Designing a nanobody against a bacterial cupin

A phenylalanine lies on one strand of our target, just ahead of an isoleucine and a pair of prolines. What kind of surface suits such a neighbourhood? The target is a bacterial cupin type-2 domain-containing protein, and the binder is a nanobody. Every structure and binding change here is computed by a model rather than measured.

The target sequence is MEPVNIENLKQFSKEGFRPNIIYMGTRFKIPLICMEDGQFIPPHPSAAGIFYVVEGTAEFTIVGEVKEVGAGSIVIASHGTERGIKAKGRLVVIAFHIT

The starting nanobody is QVQLQESGGGLVQAGGSLRLSCAASGSTFRIIIMGWYRQAPGKEREFVAGISKEGYTGYADSVKGRFTISRDNAKNTVYLQMNSLKPEDTAVYYCAVTIPYSDEDYALGLGFNIYWGQGTQVTVSS

Predicted starting complex, target first:
């Protein structure tokens, strides 16, 4: 697989949230999540996830606890724990979901 | 198929209040977010407010503290209480529902569709 430059894969829409999928495999998946201000993914249980904030500010909700994080931050959610993401301004997050 | 019916728009003086309602019908079991977007003439449609089934909310900064979103899950209905209205709030307000592409996509955060109502006009006069 060739190296991927995420700058060419950033996609924003005010009309809908659609991650660009960098990798979809059997052991892990890598979505590139681009959100406009105020867009959010409500807290929900999911696979173990590692989230790196590439750009902007995110409000993560992990098991009911809210944390605001900026670019350069890593957030980890264990398998089955509830997690949510809310954009504060434009947000770019790369996620690594471990299946 | 999801069908959306907005109501509650109209003309109001600055400083006044309006309450918008939107009822969803059809295949509603997969709706994860109900909310409102708005579009002023010559501008792009923008997010206003959203609420999940569990009651988690998001607001645009421009309406925070003035608008309150609420949801009646039994009726599949979302409400937007708009207080302290300003001329800048003048727009067509669209009810919106967010439905994941599939249950797997929702669980992995991989994608959502937004389905739109026909819109209701809100006009705030000086």
């Amino acid at each position: 697989m060739e190296p991927v430059n995420i700058e060419n894969l950033k996609q924003f829409s005010k009309e809908g949230f659609r991650p660009n999928i960098i990798y979809m495999g059997t052991r892990f998946k890598i979505p590139l999540i681009c959100m406009e201000d105020g867009q959010f993914i409500p807290p929900h249980p999911s696979a173990a996830g590692i989230f790196y904030v590439v750009e902007g500010t995110a409000e993560f909700t992990i098991v009911g606890e809210v944390k605001e994080v900026g670019a350069g931050s890593i957030v980890i959610a264990s398998h089955g724990t509830e997690r949510g993401i809310k954009a504060k301004g434009r947000l770019v997050v790369i996620a690594f979901h471990i299946t | 198929q999801v069908q959306l019916q907005e109501s509650g728009g109209g003309l109001v003086q600055a400083g006044g209040s309006l309450r918008l309602s939107c009822a969803a019908s059809g295949s509603t079991f997969r709706i994860i977010i109900m909310g409102w977007y708005r579009q002023a003439p010559g501008k792009e449609r923008e997010f206003v407010a959203g609420i999940s089934k569990e009651g988690y909310t998001g607001y645009a900064d421009s309406v925070k503290g003035r608008f309150t979103i609420s949801r009646d899950n039994a009726k599949n209905t979302v409400y937007l209480q708009m207080n302290s209205l300003k001329p800048e709030d003048t727009a067509v307000y669209y009810c919106a529902v967010t439905i994941p592409y599939s249950d797997e996509d929702y669980a992995l955060g991989l994608g959502f569709n937004i389905y739109w109502g026909q819109g209701t006009q809100v006009t705030v006069s000086s």

Numbering runs sequentially along each chain, with no antibody scheme. Each trial mutates the working design, the best nanobody so far, and is compared with it.

Should G58A in CDR2, together with G111D in CDR3, make the starting nanobody bind worse? Yes, the prediction is worse. The model places neither version on the target with confidence, so we cannot read the contacts or separate the two mutations.

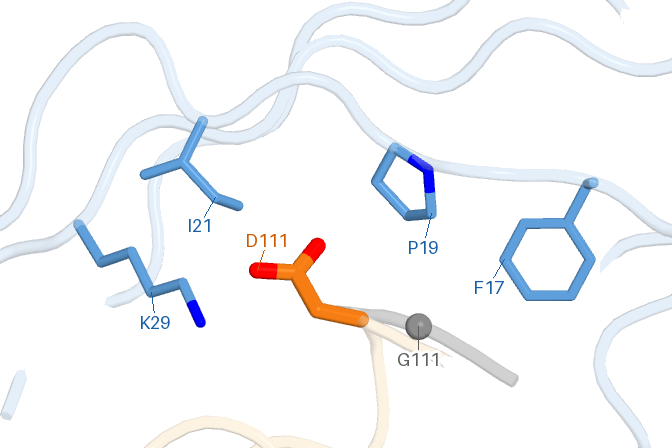
G111D near target Phe17, Pro19, Ile21 and Lys29, with the old side chain gray, the new one orange and target residues blue. Throughout, dashed lines are the polar contacts of just the one model drawn; the text counts only contacts that most of the models share.

Is Y106V, in CDR3, predicted to give the better binder? No, it is predicted worse. An aromatic ring gives way to a small branched side chain, but both placements are too uncertain to say what that removes.

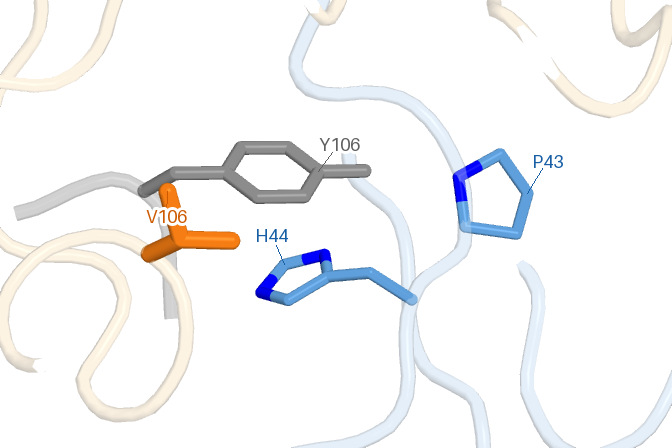
Y106V beside target Pro43 and His44.

True or false: S52N, in CDR2, would outperform the working design? False, it is expected to underperform. Asparagine is bulkier than serine, though without a dependable model of the complex we cannot blame its size.

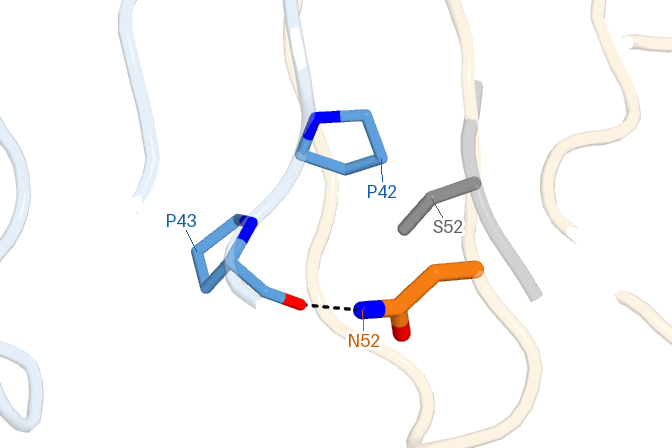
S52N beside target Pro42 and Pro43.

Should F112D, in CDR3, bind worse? Yes, the model expects so. A hydrophobic ring becomes a negative charge, and again no reliable placement explains the result. We still hold the starting sequence.

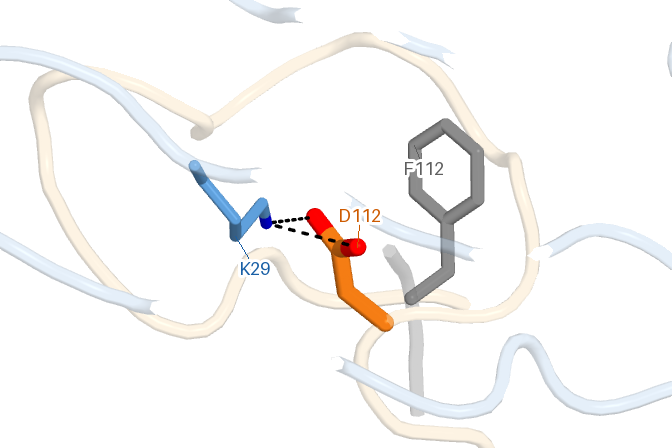
F112D near target Lys29, with the old binder laid onto the new pose.

Is G58N, in CDR2, predicted to be the better binder? Yes, far better. The nanobody now settles into a confident position, where Asn58 rests against the target's Phe40 and Lys86 and hydrogen-bonds to its Lys88. Glycine has no side chain to offer, so the amide plausibly supplies a foothold. G58N enters the working design.

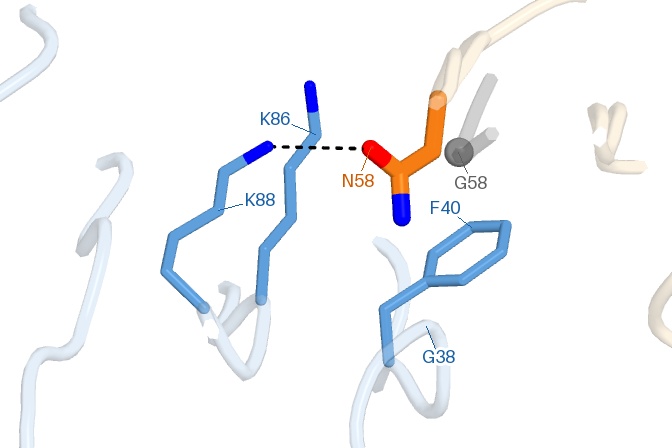
G58N among target Gly38, Phe40, Lys86 and Lys88.

True or false: G50F in CDR2 plus G111Y in CDR3 would improve binding? False, the pair is predicted far worse. Gly50 only grazes the target's Phe40, and Gly111 its Phe17 and Pro19. With two rings added, the confident placement disappears. Crowding is a reasonable guess, but either mutation could be responsible.

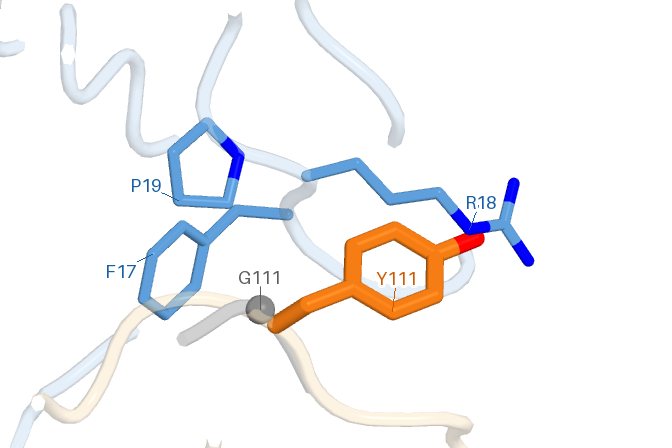
G111Y near target Phe17, Arg18 and Pro19, with the variant laid onto the earlier design's pose.

Should we expect G109L, in CDR3, to bind worse? No, about the same. The glycine skims the target's Pro19, whereas leucine reaches its Ile33, Ile41, Phe51 and His97. Meanwhile the binder's Tyr101 stops leaning on target Arg18, which may offset the gain. The working design is unchanged.

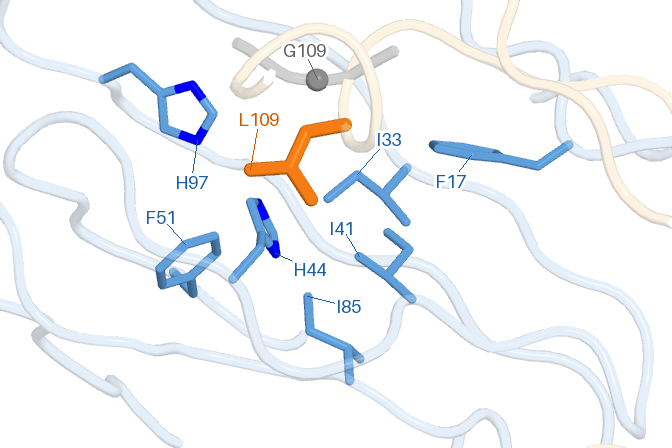
G109L among target Ile33, Ile41, Phe51 and His97.

Is F112V predicted to be the better binder? No, worse. Both side chains touch the target's Phe17, both backbones hydrogen-bond to it, and the binder's Leu110 even gains contact with target Pro19. The contacts show no loss, though valine presumably covers Phe17 less well than a ring does.

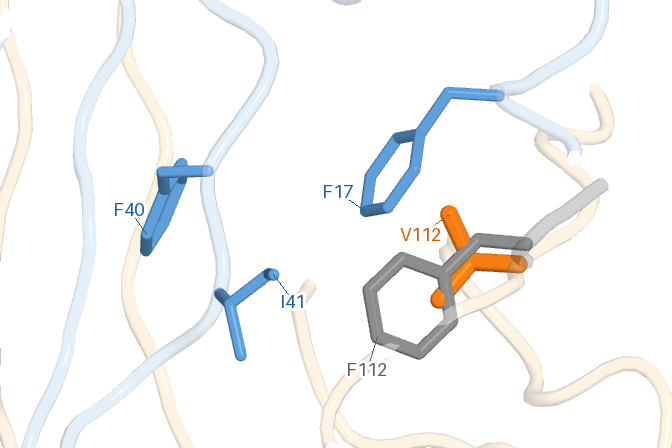
F112V beside target Phe17, Phe40 and Ile41.

True or false: Y106A, in CDR3, would come out ahead? False, it is predicted to fall far behind. Tyr106 only brushes the target's Ile41, Pro42 and His44, and alanine keeps no steady contact. Elsewhere, binder Asp61 gains a salt bridge to target Lys88, and binder Leu110 meets Pro19. These contacts do not explain so large a loss. Since valine also fared worse, the ring may support the loop's shape.

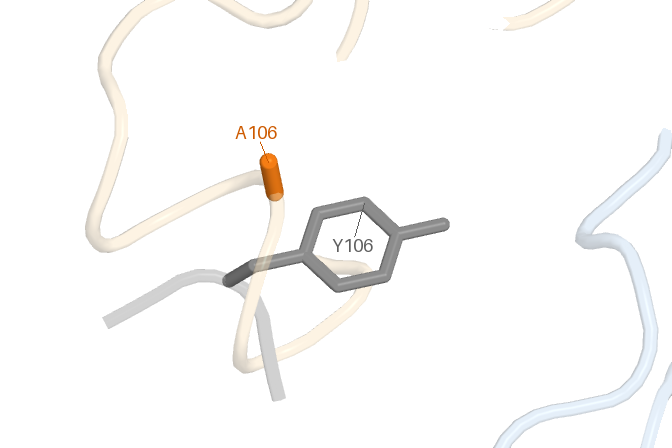
Y106A with the old binder laid onto the new pose and no target residue close enough to draw.

Should F112P bind worse than the working design? Yes, far worse by prediction. The model retains the contact and backbone hydrogen bond with target Phe17, and adds a salt bridge from binder Glu104 to target Lys29. Like valine, proline lacks an aromatic ring, and it also restricts the backbone, which may account for the larger penalty.

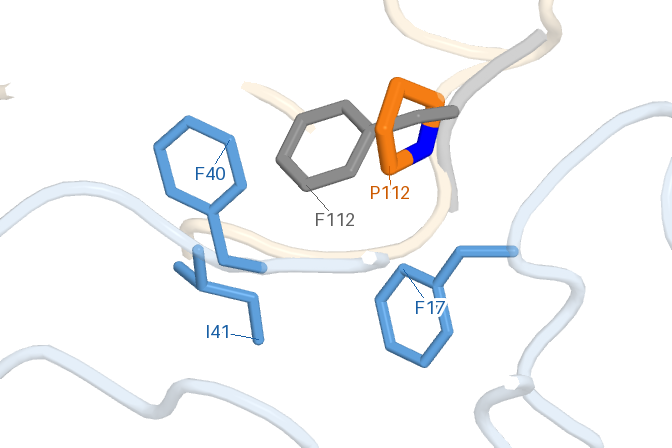
F112P beside target Phe17, Phe40 and Ile41.

Is Y56L, in CDR2, predicted to bind better? No, far worse. Tyr56 lies against the target's Phe40, Pro42, Pro43 and Lys86 and hydrogen-bonds to its Thr61. With leucine, the model can no longer place the binder confidently. Aromatic faces stack well against prolines, and leucine offers neither that face nor a hydroxyl, so hydrophobicity alone seems insufficient.

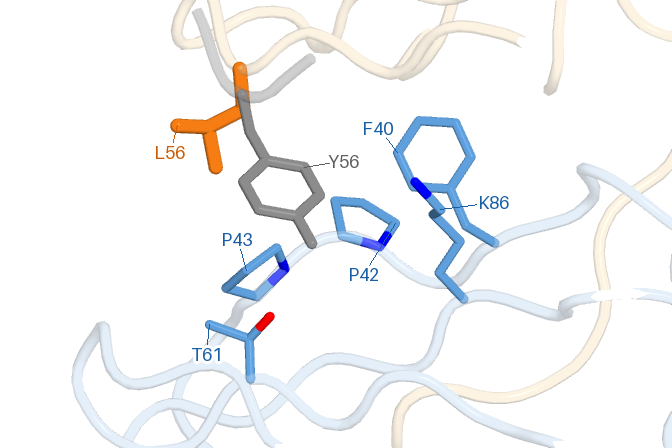
Y56L among target Phe40, Pro42, Pro43, Thr61 and Lys86.

True or false: G109L combined with F112Y, both in CDR3, would outperform the working design? True, the pair is predicted better. Tyr112 keeps both of phenylalanine's interactions with target Phe17 and adds a hydrogen bond to the backbone of target Phe40. Leu109 meets target His97, where glycine skimmed Pro19, and the binder's Leu108 gains contact with target Ile41. Because G109L alone tied, the tyrosine probably makes the difference, although it may need the leucine's help. Both mutations join G58N in the working design.

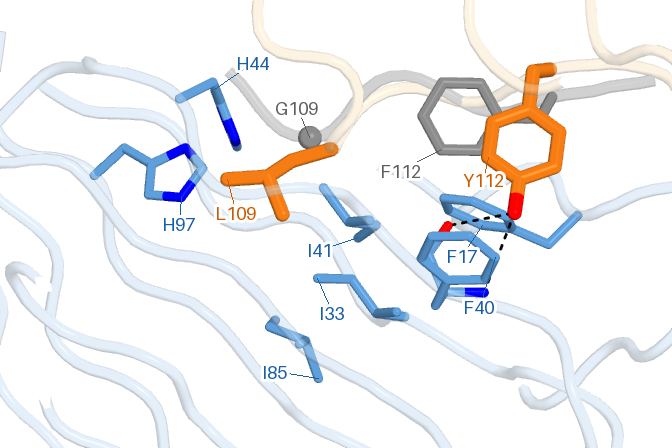
F112Y and G109L with target Phe17, Phe40, Ile41 and His97.

Should L109F bind worse? No, it is predicted about the same. Phenylalanine keeps target His97 and adds Ile41, His44, Phe51 and Arg83, while binder Tyr106 picks up target Ser46. Once again, more contact from this position brings no clear benefit, and we keep leucine.

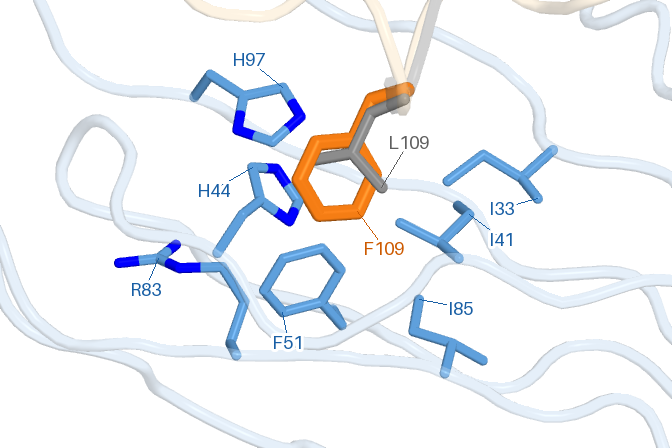
L109F among target Ile41, His44, Phe51, Arg83 and His97.

Is I51E, in CDR2, the better binder in the model? No, it is comparable. Either residue makes only glancing contact with target Phe40, which may be why a charge is tolerated. The binder's Trp116 gains contact with target Glu15, but the mutation is not adopted.

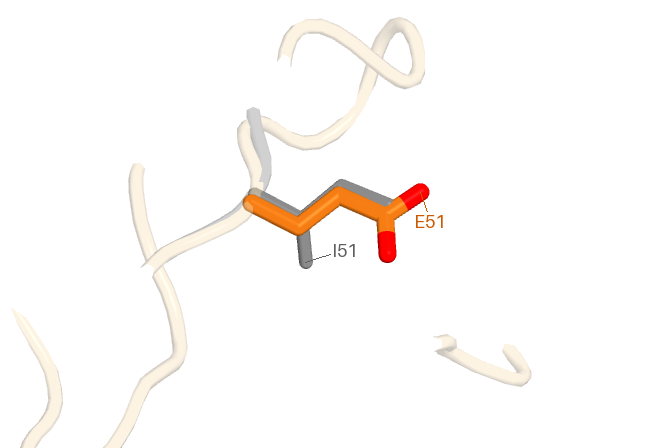
I51E, with no target residue close enough to draw.

True or false: N58G, restoring the original CDR2 glycine, would improve on the working design? False, it is predicted far worse. Asn58 lies against target Phe40 and Lys86, while glycine merely grazes Lys86. The binder's Tyr101 and Trp116 also lose hydrogen bonds to target Arg18 and Glu15. Some new contact forms elsewhere, and binder Lys64 moves away from the like-charged target Lys88, without rescuing the result. Asn58 already lacks its earlier bond to Lys88 in this working design, so its value probably lies in its fit against Phe40 and Lys86.

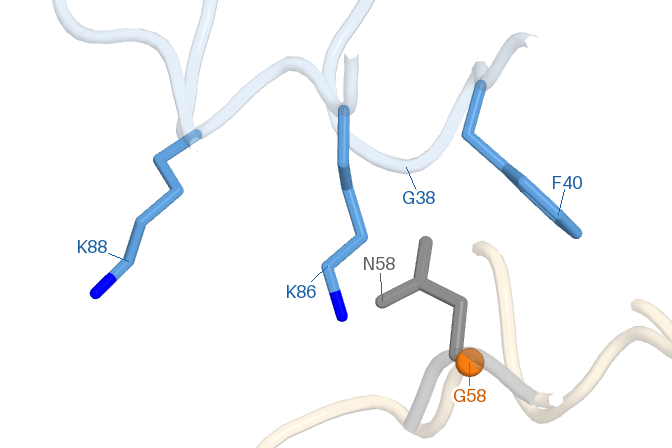
N58G among target Gly38, Phe40, Lys86 and Lys88.

Should I114V, in CDR3, bind worse? Yes, that is the prediction. Valine preserves the contact and backbone hydrogen bond with target Glu15 but no longer reaches Gly16. Binder Leu108 also leaves target Ile41, while binder Tyr106 gains contacts with Ile41 and Pro42. Isoleucine's extra carbon may help seat CDR3 against the target loop.

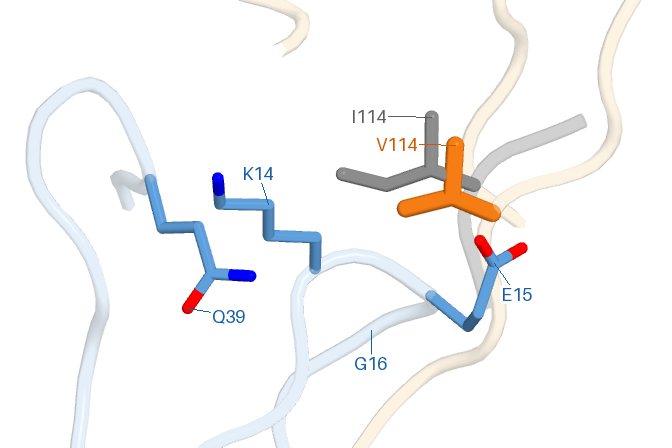
I114V beside target Lys14, Glu15, Gly16 and Gln39.

Is Y101W with N113E, both in CDR3, predicted to bind better? No, worse. Tyr101 hydrogen-bonds to target Arg18, whereas tryptophan finds no steady partner. Asn113 lightly touches target Glu15, Gly16 and Arg18, and its replacement forms a salt bridge with that arginine. Nearby, binder Leu108 trades target Ile41 for His97, among other shifts. The salt bridge does not carry the pair, and we cannot assign the loss to one mutation.

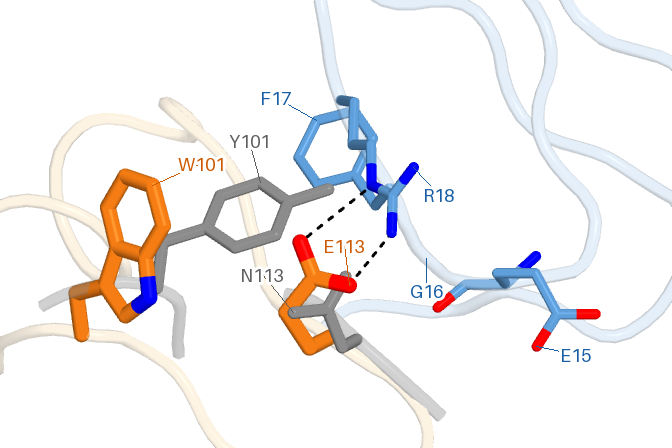
N113E and Y101W beside target Glu15, Gly16, Phe17 and Arg18.

True or false: T57M, in CDR2, would outperform the working design? False, the two are predicted to tie. Both residues hydrogen-bond to target Lys86 through their backbone, so the side chain likely matters little. Threonine stays.

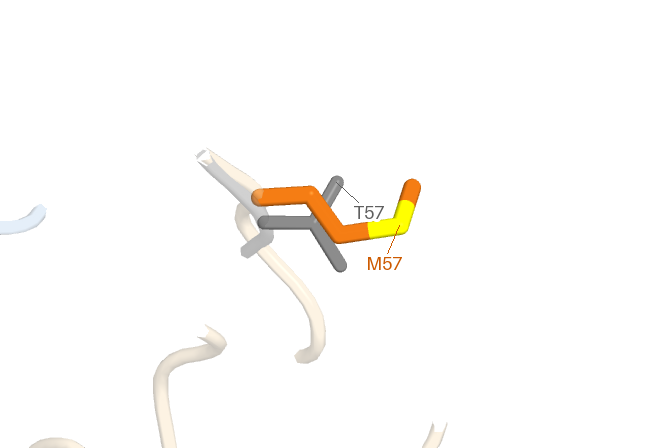
T57M, with no target residue close enough to draw.

The best design overall carries G58N, G109L and F112Y. It is predicted to bind far better than the start, with a confidently modelled interface.

Its sequence is QVQLQESGGGLVQAGGSLRLSCAASGSTFRIIIMGWYRQAPGKEREFVAGISKEGYTNYADSVKGRFTISRDNAKNTVYLQMNSLKPEDTAVYYCAVTIPYSDEDYALLLGYNIYWGQGTQVTVSS

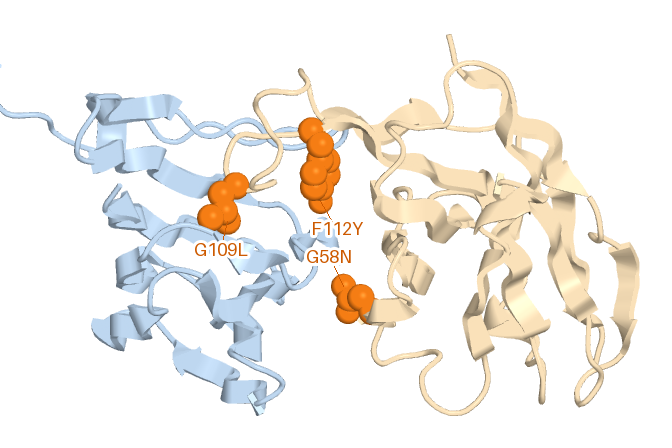
The final complex, with the target pale blue, the binder pale orange and side chains that differ from the start as orange spheres.

So what does this target want? The predictions favor a binder that surrounds its Phe40 and the neighbouring prolines. In CDR2, that means tyrosine at 56, for a ring against the prolines and a hydrogen bond to target Thr61, and asparagine at 58 against Phe40 and Lys86. The binder's Ile33, Phe47 and Ser52 complete this patch.

In CDR3, the predictions favor an aromatic residue at 112 against target Phe17, preferably tyrosine, which also bonds to the Phe40 backbone. Isoleucine suits 114, and both positions make backbone hydrogen bonds with the target loop spanning Glu15 to Phe17. Tyr106 is worth keeping despite its sparse contacts, and Tyr101 provides a hydrogen bond to target Arg18.

Binder positions 51, 57 and 109 tolerate the changes tried. The predictions argue against shrinking the side chains at 56, 58, 106, 112 or 114, against proline or aspartate at 112, and against putting rings at 50 and 111 together. They also caution against assuming that an extra contact or salt bridge makes a better binder.